Researcher: The target is a YcxB-like protein domain-containing protein from Actinomycetota, its residues written without a prefix: MLFVDGQSNERLVLDGAWFEKLHGGQSKTRVPASSFRSVTWQDIDRRVRLFSSEREQLVSVTLSFDGGPFVGFVAPAEKRPQLEAIVAGLEAARTTG

The starting antibody Fv, numbered sequentially along its heavy (H:) and light (L:) chains, is: VH: QVQLVQSGAEVKKPGASVKVSCKASGYTFTSVAIHWVRQAPGQGLEWMGTIGQRFTYINYAQKFQGRVSMTRDTSTSTVYMELSSLRYEDTAVYYCARQGPHKRRGGRPTSGPYLDYWGQGTLVTVSS VL: QSVLTQPASVSGSPGQSITISCTGTSSDIGLLGPFSWYQQHPGKAPKLMIYEDNKRASGVSSRFSGSKSGNTASLTISGLQAEDEADYYCFSFTVSDQWVFGGGTKLTVL

Modelled complex:
């Protein structure tokens, strides 16, 4: 089982043949890993709050799947390795079909 | 030819519910999602939600969470949108729209991030 | 109040070029997916013009082009013609799994 915790109490999970996004511990999207089609990555550097001088670095993905699902996810940049591991698992599951 | 044909216009009272149908033809129904979009008179387009046809996947706009229900019947290639607790401001034309294909390759087509075919629209009037 | 801001109206003369912008208005909007653009004539359903930021839909004139830079998508119409007079909407996907339309732009051809 692979997982990564992101912003806004969200988690991505790759467990066996299934990919899942959770929000607050509740399943939001659950699809076969083999249905994965593509990923778009974005690196983000932004203010922590509207009037803050403090900045944060984030990484985001948009994942697409057969039959219409799109899944967005954003995490602190230090979580990138865990997110890359999930995407690599999705890529591997896509090619086994 | 891809077609999305919607049910006819409806007049409802405040507090009632309405259920609009959208029958798809001319493509593999389970290959792409269907979106629901509304447009109040003189106003812009407003996304209401998405229902996937192949897996359990329903994604509602936050504004309509708790009032909207989207369902499908794969045997008739039909999706439904039900809006409850109707108010006067729910008067609008309601569209279904197909999520278009993402990329042509050998094998199965995939869904893309756009709406390529639209139903004719269903006017729902909320009036006392 | 859309999270995607478009000008309410733009105008141009036949033969000119115009550009319609679509800009994210909050810090979270920088987390957008690809944009698409829709043309709507009065009384008609919207019609897809541009998808995935810069790809023309089937049957759409090469006079229509799209681009994206940062949080701003742009629709450019060259060689304006009378039939281009319509409402135009941008549309995108956010990382909070919400799809959003811009507020719409009325194009007038003078």
């Amino acid at each position: 089982m692979l997982f990564v915790d992101g912003q806004s109490n969200e988690r991505l999970v790759l467990d066996g043949a299934w990919f899942e996004k959770l929000h607050g511990g509740q399943s939001k999207t659950r699809v076969p890993a083999s249905s994965f089609r593509s990923v778009t990555w974005q690196d983000i550097d932004r203010r922590v709050r509207l009037f803050s001088s403090e900045r944060e670095q984030l990484v985001s993905v948009t994942l697409s799947f057969d039959g219409g699902p799109f899944v967005g996810f954003v995490a602190p940049a230090e979580k990138r390795p865990q997110l890359e591991a999930i995407v690599a698992g999705l890529e591997a599951a896509r090619t086994t079909g | 030819q891809v077609q999305l044909v919607q049910s006819g216009a409806e007049v409802k009272k405040p507090g009632a519910s309405v259920k609009v149908s959208c029958k798809a033809s001319g493509y593999t129904f389970t290959s792409v999602a269907i979106h629901w979009v509304r447009q109040a008179p003189g106003q812009g387009l407003e996304w209401m939600g998405t229902i996937g046809q192949r897996f359990t996947y329903i994604n509602y706009a936050q504004k309509f969470q708790g009032r909207v229900s989207m369902t499908r019947d794969t045997s008739t290639s039909t999706v439904y949108m039900e809006l409850s607790s109707l108010r006067y401001e729910d008067t609008a034309v309601y569209y279904c729209a197909r999520q278009g294909p993402h990329k042509r390759r050998g094998g199965r087509p995939t869904s893309g991030p756009y709406l390529d075919y639209w139903g004719q629209g269903t006017l729902v009037t909320v009036s006392s | 109040q859309s999270v995607l801001t478009q000008p309410a109206s733009v105008s141009g003369s036949p033969g000119q070029s115009i550009t319609i912008s679509c800009t994210g208005t909050s810090s979270d909007i920088g987390l957008l997916g690809p944009f698409s653009w829709y043309q709507q004539h009065p009384g008609k359903a919207p019609k897809l013009m541009i998808y995935e930021d810069n790809k023309r839909a089937s049957g759409v004139s090469s006079r229509f082009s799209g681009s994206k830079s940062g949080n701003t998508a742009s629709l450019t119409i060259s060689g304006l013609q009378a039939e281009d007079e319509a409402d135009y909407y941008c549309f995108s996907f956010t990382v909070s799994d919400q799809w959003v339309f811009g507020g719409g732009t009325k194009l007038t051809v003078l």

Modeller: All structures and changes in binding here are computed predictions, not measurements.

Researcher: The first round is H:p.Val32Thr/H:p.Ser111Pro. H:Val32 in CDR-H1 grazes Gly67, and H:Ser111 in CDR-H3 rests on Gly68. Which is predicted to bind more strongly, variant or start?

Modeller: The variant appears stronger and becomes the running best. H:Thr32 skims Gly67 and Gly68, H:Pro111 adds contact with Phe65, and L:Gly30 gains a backbone hydrogen bond to Ser60. Proline may steady the loop, though either mutation could be responsible.

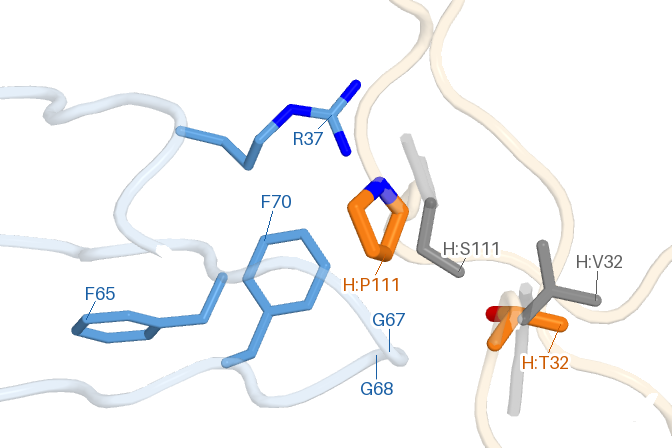
H:p.Val32Thr/H:p.Ser111Pro near Phe65, Gly67 and Gly68, with old side chains gray, new ones orange and target residues blue. Dashes in these pictures mark polar contacts in a single prediction; the description keeps to bonds found in a majority of the models.

Researcher: Next is H:p.Ala33Tyr/H:p.Pro111Phe. H:Ala33 in CDR-H1 lies against Gly68, and H:Pro111 against Phe65 and Gly68. Is affinity likely to rise or fall?

Modeller: It is predicted to fall sharply. No reliable bound arrangement emerges, so the new contacts are unknown. Two aromatic rings may not fit where the binder approaches Gly68 so closely.

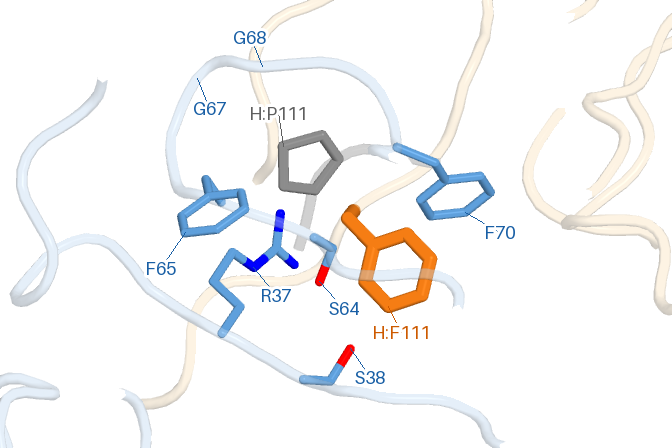
H:p.Pro111Phe with Ser64, Phe65, Gly68 and Phe70.

Researcher: In CDR-H2, H:Gly52 brushes Gly67, while H:Phe55 covers Val31, Pro32 and Ser35. Does H:p.Gly52Ser/H:p.Phe55Tyr compromise predicted binding?

Modeller: No, it is a predicted improvement, and both mutations are kept. H:Ser52 hydrogen-bonds to the Gly67 backbone and meets Pro69, while H:Tyr55 lies on Pro32, Ser35 and Asp66. A small hydroxyl group plausibly suits the exposed backbone, and tyrosine preserves the ring, but their contributions are not separated.

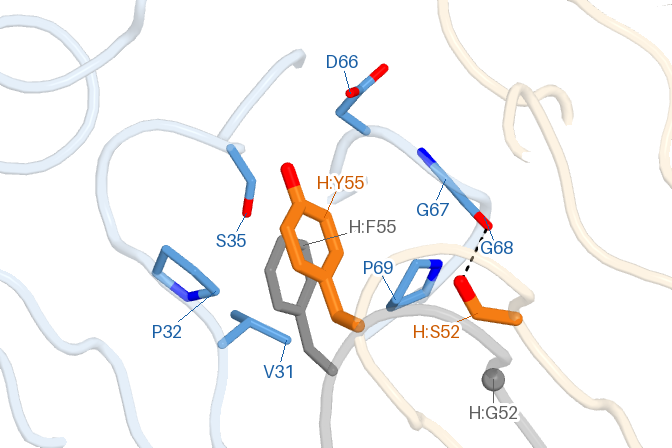
H:p.Gly52Ser/H:p.Phe55Tyr with Pro32, Ser35, Asp66, Gly67 and Pro69.

Researcher: H:p.Tyr55Arg/L:p.Leu31Tyr replaces that tyrosine and a CDR-L1 leucine touching Ile44 and Val74. How does it rank against the running best?

Modeller: The running best is predicted to bind more strongly. H:Arg55 forms a salt bridge with Asp66 but gives up the ring's packing. L:Tyr31 only grazes Gln42, Ile44 and Ser60, and L:Leu32 loses its backbone bond to Gln42. The new charge pair apparently cannot repay the packing lost at both sites.

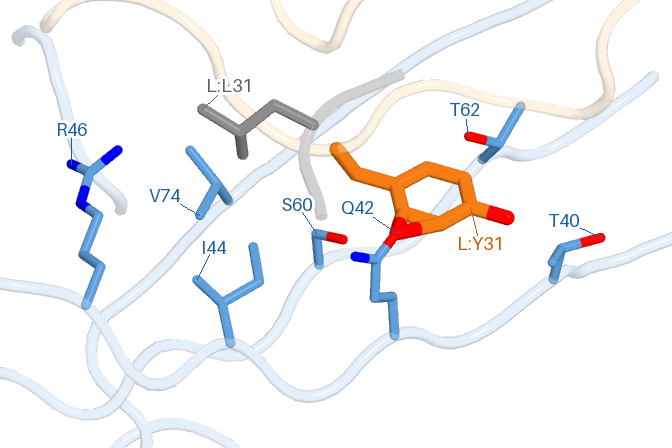
L:p.Leu31Tyr with Gln42, Ile44, Ser60 and Val74.

Researcher: Assess H:p.Ala33Gln/L:p.Ile29Leu. H:Ala33 now shares a backbone hydrogen bond with Gly67, and L:Ile29 in CDR-L1 just reaches Ile44.

Modeller: It is expected to lose affinity. H:Gln33 presses on Gly68 and Pro69, H:Ser52 loses its hold on Gly67 and Pro69, and L:Leu29 makes no lasting contact. The longer glutamine may crowd the serine away from the target.

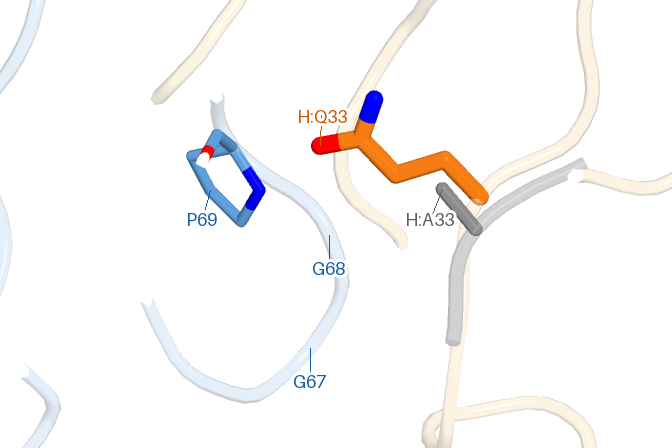
H:p.Ala33Gln with Gly67, Gly68 and Pro69.

Researcher: Does H:p.Thr32Ile/L:p.Phe93Tyr weaken modelled binding? H:Thr32 skims Gly67 and Gly68, and L:Phe93 in CDR-L3 sits on Thr62, Phe70, Val71 and Gly72.

Modeller: Yes, the predicted loss is large. H:Ile32 brushes only Gly67. L:Tyr93 stays on Thr62 and Phe70 and hydrogen-bonds to the backbone of Phe70 and Gly72. Burying a hydroxyl can cost more than its bonds return, although the isoleucine may also be to blame.

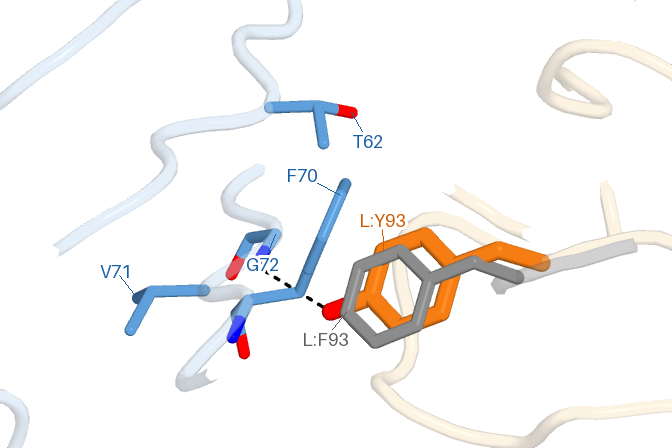
L:p.Phe93Tyr with Thr62, Phe70, Val71 and Gly72.

Researcher: L:p.Phe93Met/L:p.Val95Met changes the same phenylalanine and nearby L:Val95, which touches Gly72 and Val74 and bonds to Lys21 through its backbone. Which ranks higher, this or the running best?

Modeller: The running best has the stronger computed binding. L:Met95 keeps the valine's contacts, but L:Met93 retains only Phe70. A flexible chain probably covers this stretch of sheet less well than a flat ring.

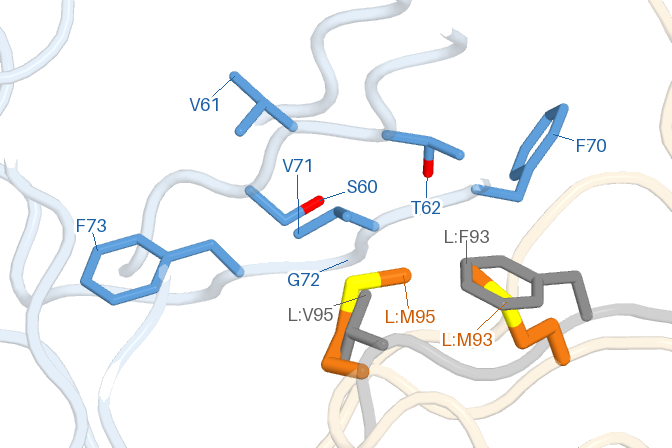
L:p.Phe93Met/L:p.Val95Met with Thr62, Phe70, Val71 and Gly72.

Researcher: Is H:p.Arg54His/H:p.Pro111Asp likely to gain or lose affinity? H:Arg54 in CDR-H2 forms a salt bridge with Asp66, and H:Pro111 contacts Phe65, Asp66 and Gly68.

Modeller: The prediction is a loss. H:His54 only grazes Asp66 and Gly67, while H:Asp111 hydrogen-bonds to Ser64 in place of the proline's contacts. Removing a positive charge and adding a negative one near Asp66 could both hurt.

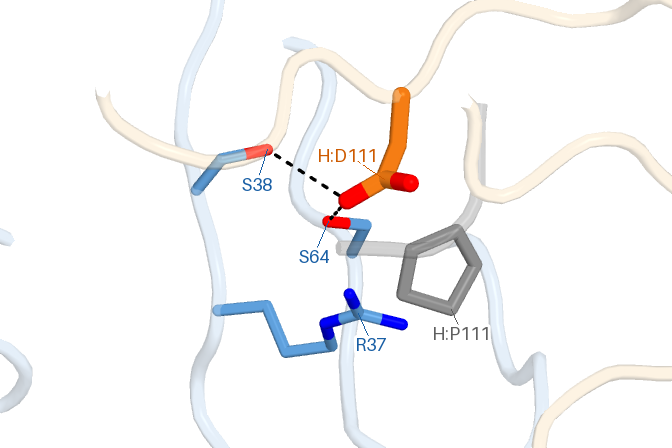
H:p.Pro111Asp with Arg37, Ser38 and Ser64, the old binder laid onto the new pose.

Researcher: H:Arg108 in CDR-H3 pairs with Asp66 and touches Gly97, but lies near the similarly charged Arg37. L:Phe93 still covers Thr62 and Phe70 through Gly72. Does H:p.Arg108Lys/L:p.Phe93Leu compromise predicted binding?

Modeller: Yes, modelled binding weakens. H:Lys108 finds no stable contact, L:Leu93 keeps only Phe70, and the binder shifts, losing the salt bridge from H:Arg54 to Asp66. Leucine's reduced coverage resembles methionine's, suggesting that the ring matters, though neither is tested alone.

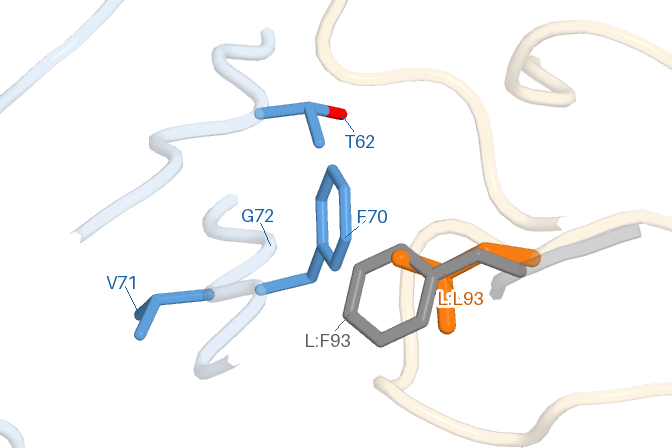
L:p.Phe93Leu with Thr62, Phe70, Val71 and Gly72.

Researcher: Rank H:p.Ser52Glu/H:p.Pro111Ala against the running best. H:Ser52 bonds to Gly67 and touches Pro69, while H:Pro111 rests on Phe65, Asp66 and Gly68.

Modeller: The running best is predicted to be far stronger. H:Glu52 lies against Gly67 and Pro69 without the hydrogen bond, and H:Ala111 makes only glancing contacts. H:Arg104 also comes close to Arg94, a like charge. An acid pressed against backbone and the missing proline packing are both plausible causes.

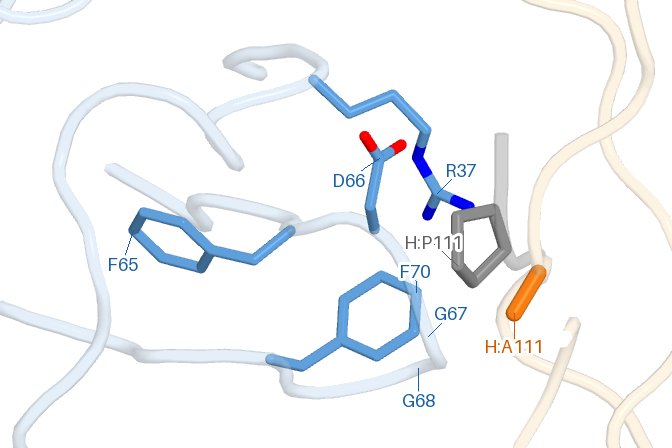
H:p.Pro111Ala with Phe65, Asp66, Gly67, Gly68 and Phe70.

Researcher: H:p.Arg54Lys alone changes the arginine paired with Asp66. Should we expect a gain or a loss of affinity?

Modeller: A gain is predicted, and this becomes the running best. H:Lys54 preserves the salt bridge and also settles against Asp66 and Gly67. Here the credit belongs to one mutation. Lysine's smaller charged tip probably fits this loop more closely than arginine's broad guanidinium group.

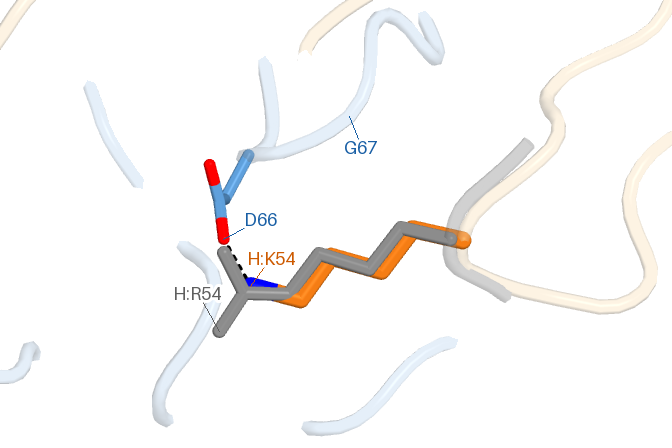
H:p.Arg54Lys with Asp66 and Gly67.

Researcher: Does H:p.Gly112Glu/L:p.Asp97Glu impair computed binding? H:Gly112 in CDR-H3 brushes Phe70. L:Asp97 in CDR-L3 forms salt bridges with Lys21 and Lys28, leans on Lys28 and bonds to the Gly72 backbone.

Modeller: Yes, predicted binding is much weaker. Yet L:Glu97 keeps the bridges and the bond, now leaning on Val71, and H:Glu112 still just brushes Phe70, so their own contacts explain little. H:Pro111 loses packing against Arg37 and Phe70, hinting that replacing the adjacent glycine distorts CDR-H3.

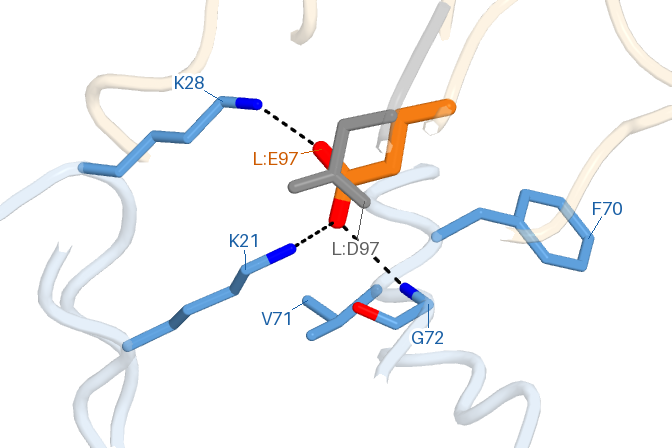
L:p.Asp97Glu with Lys21, Lys28, Val71 and Gly72.

Researcher: H:p.Ser31Pro alters a CDR-H1 serine that scarcely reaches Gly67. Which is expected to bind more strongly, the variant or the running best?

Modeller: The running best, by prediction. H:Pro31 gains a backbone hydrogen bond with Gly67, and some contacts appear elsewhere, but H:Lys54 loses its packing against Asp66 and Gly67, and H:Ser52 leaves Pro69. Stiffening CDR-H1 may disturb the fit of neighbouring CDR-H2.

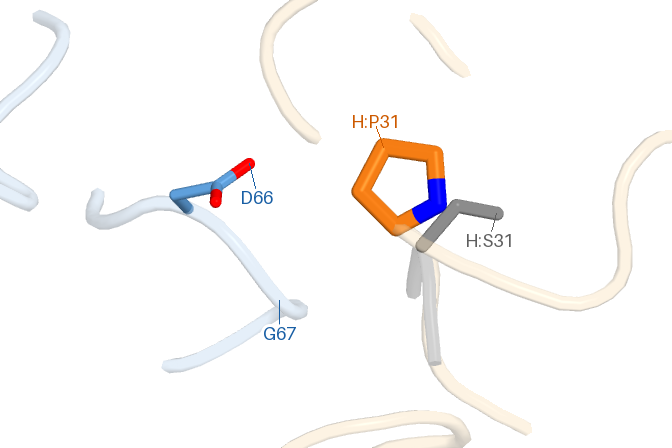
H:p.Ser31Pro with Asp66 and Gly67.

Researcher: Assess H:p.Tyr57Ala/H:p.Arg108Lys. H:Tyr57 in CDR-H2 contacts Thr29 and Pro69 and bonds to the Phe70 backbone. H:Arg108 now lies against Arg37, Thr96 and Gly97.

Modeller: Predicted affinity probably holds, and the running best stays unchanged. H:Ala57 keeps only Pro69, and H:Lys108 only Arg37. The contacts do not explain why so much can go at no evident cost. The result does make L:p.Phe93Leu the likelier culprit in the earlier pairing with this lysine.

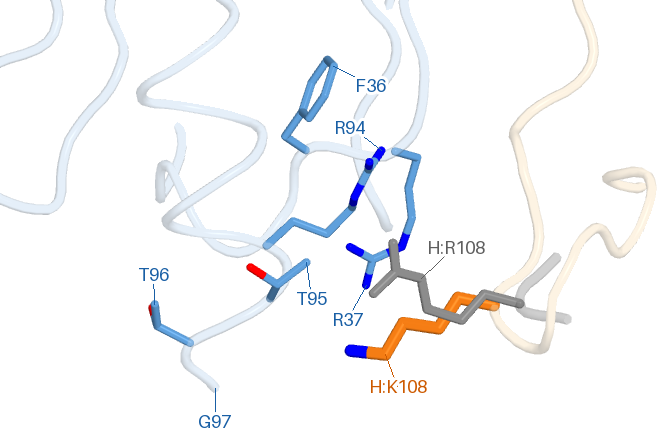
H:p.Arg108Lys with Arg37, Thr96 and Gly97.

Researcher: Does H:p.Thr32Ile/L:p.Gly30His compromise modelled binding? H:Thr32 lightly touches Gly67 and Gly68, and the backbone of L:Gly30 in CDR-L1 bonds to Gln42 and Ser60.

Modeller: Yes, severely, in the prediction. L:His30 meets Ile44 and hydrogen-bonds to Arg46, but the glycine's bonds disappear, and L:Phe93 and L:Val95 come off Gly72. Glycine may allow a closer backbone approach. However, H:Ile32, again just grazing Gly67, now features in two large losses, so the blame is uncertain.

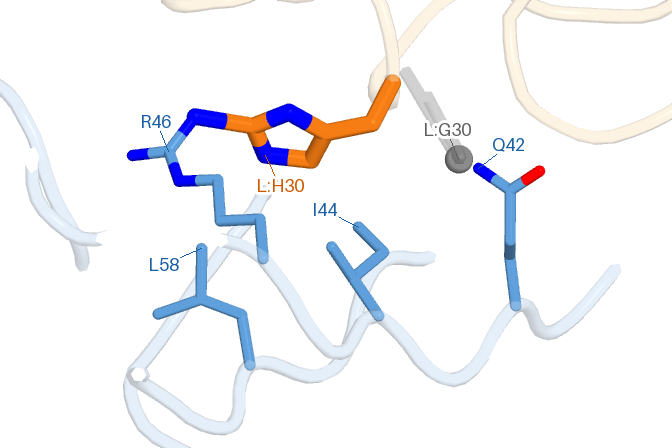
L:p.Gly30His with Gln42, Ile44 and Arg46.

Researcher: How does H:p.Tyr55Lys/L:p.Ser96Glu rank against the running best? H:Tyr55 currently covers Val31, Pro32 and Ser35, and L:Ser96 in CDR-L3 makes a backbone bond to Lys28.

Modeller: The running best is computed to bind far more strongly. L:Glu96 keeps that bond, but H:Lys55 has no persistent contact, and H:Lys54 slips off Gly67. As with arginine, a flexible, positive side chain seems a poor substitute for the ring, though the glutamate may contribute.

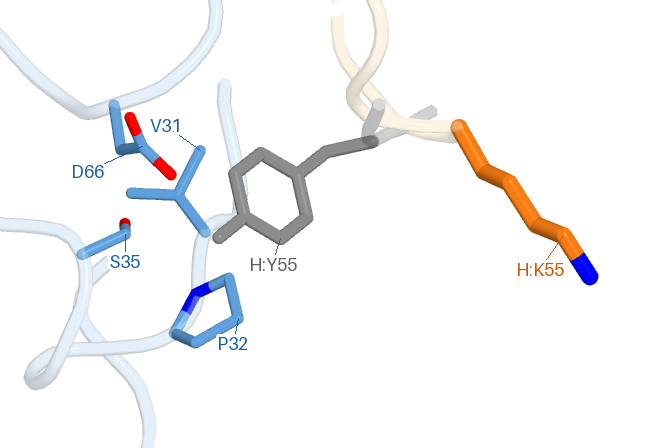
H:p.Tyr55Lys with Val31, Pro32, Ser35 and Asp66.

Researcher: In CDR-H3, H:Pro109 grazes Arg37 and H:Pro113 rests on Phe70. Is H:p.Pro109Ile/H:p.Pro113Phe likely to gain or lose affinity?

Modeller: It is expected to gain, and both mutations are kept. H:Ile109 lies along Arg37, and H:Phe113 spans Thr62 and Phe70. H:His102 also reaches Arg37 and bonds to Ser64, while H:Arg108 no longer sits near Arg37's charge. Broader nonpolar contact and reduced repulsion may both help, with neither mutation isolated.

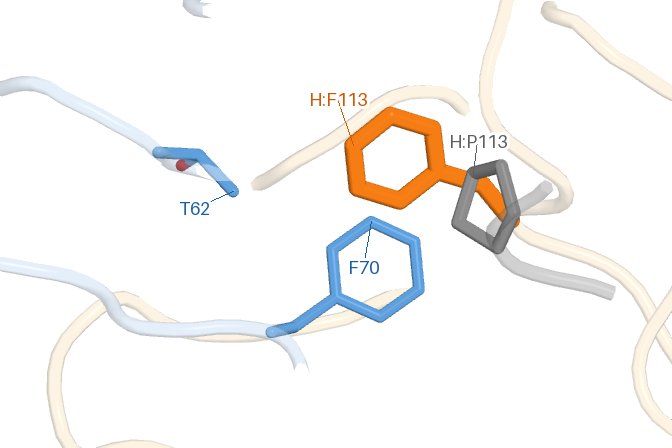
H:p.Pro113Phe with Thr62 and Phe70.

Researcher: Which design is best overall?

Modeller: The one carrying H:p.Val32Thr/H:p.Gly52Ser/H:p.Arg54Lys/H:p.Phe55Tyr/H:p.Pro109Ile/H:p.Ser111Pro/H:p.Pro113Phe, with the light chain unchanged. Its interface is confidently modelled, and its predicted binding is far better than the start's: VH: QVQLVQSGAEVKKPGASVKVSCKASGYTFTSTAIHWVRQAPGQGLEWMGTISQKYTYINYAQKFQGRVSMTRDTSTSTVYMELSSLRYEDTAVYYCARQGPHKRRGGRITPGFYLDYWGQGTLVTVSS VL: QSVLTQPASVSGSPGQSITISCTGTSSDIGLLGPFSWYQQHPGKAPKLMIYEDNKRASGVSSRFSGSKSGNTASLTISGLQAEDEADYYCFSFTVSDQWVFGGGTKLTVL

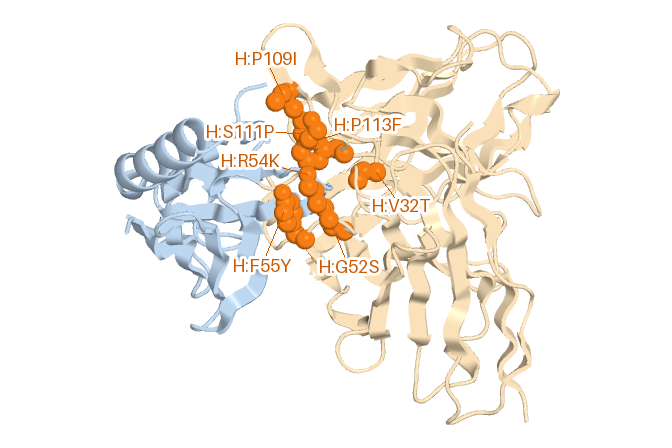
The whole final complex, with the target pale blue, the binder pale orange and side chains that differ from the start as orange spheres.

Researcher: What does this target want from a binder?

Modeller: The predictions favor a close fit around Asp66 through Pro69: small residues at H:Ala33 and H:Ser52 that bond to the target's backbone, a positive H:Lys54 for Asp66, and an aromatic H:Tyr55 over Pro32 and Ser35. In CDR-H3 they favor H:Pro111 beside H:Gly112, with nonpolar H:Ile109 along Arg37.

On the sheet, they favor the rings of H:Phe113 and L:Phe93 over Thr62 and Phe70, and aliphatic L:Leu31 against Ile44 and Val74. L:Gly30 supplies backbone bonds to Gln42 and Ser60, and acidic L:Asp97 pairs with Lys21 and Lys28.

They disfavor bulky or acidic replacements for the small residues facing Gly67 and Gly68, isoleucine in place of H:Thr32, proline in place of H:Ser31, a positive charge in place of H:Tyr55, and removing or hydroxylating the L:Phe93 ring. Most of these lessons come from paired mutations and remain inferences. Across the rounds, a new hydrogen bond or salt bridge tends not to improve predicted binding when existing packing is lost with it.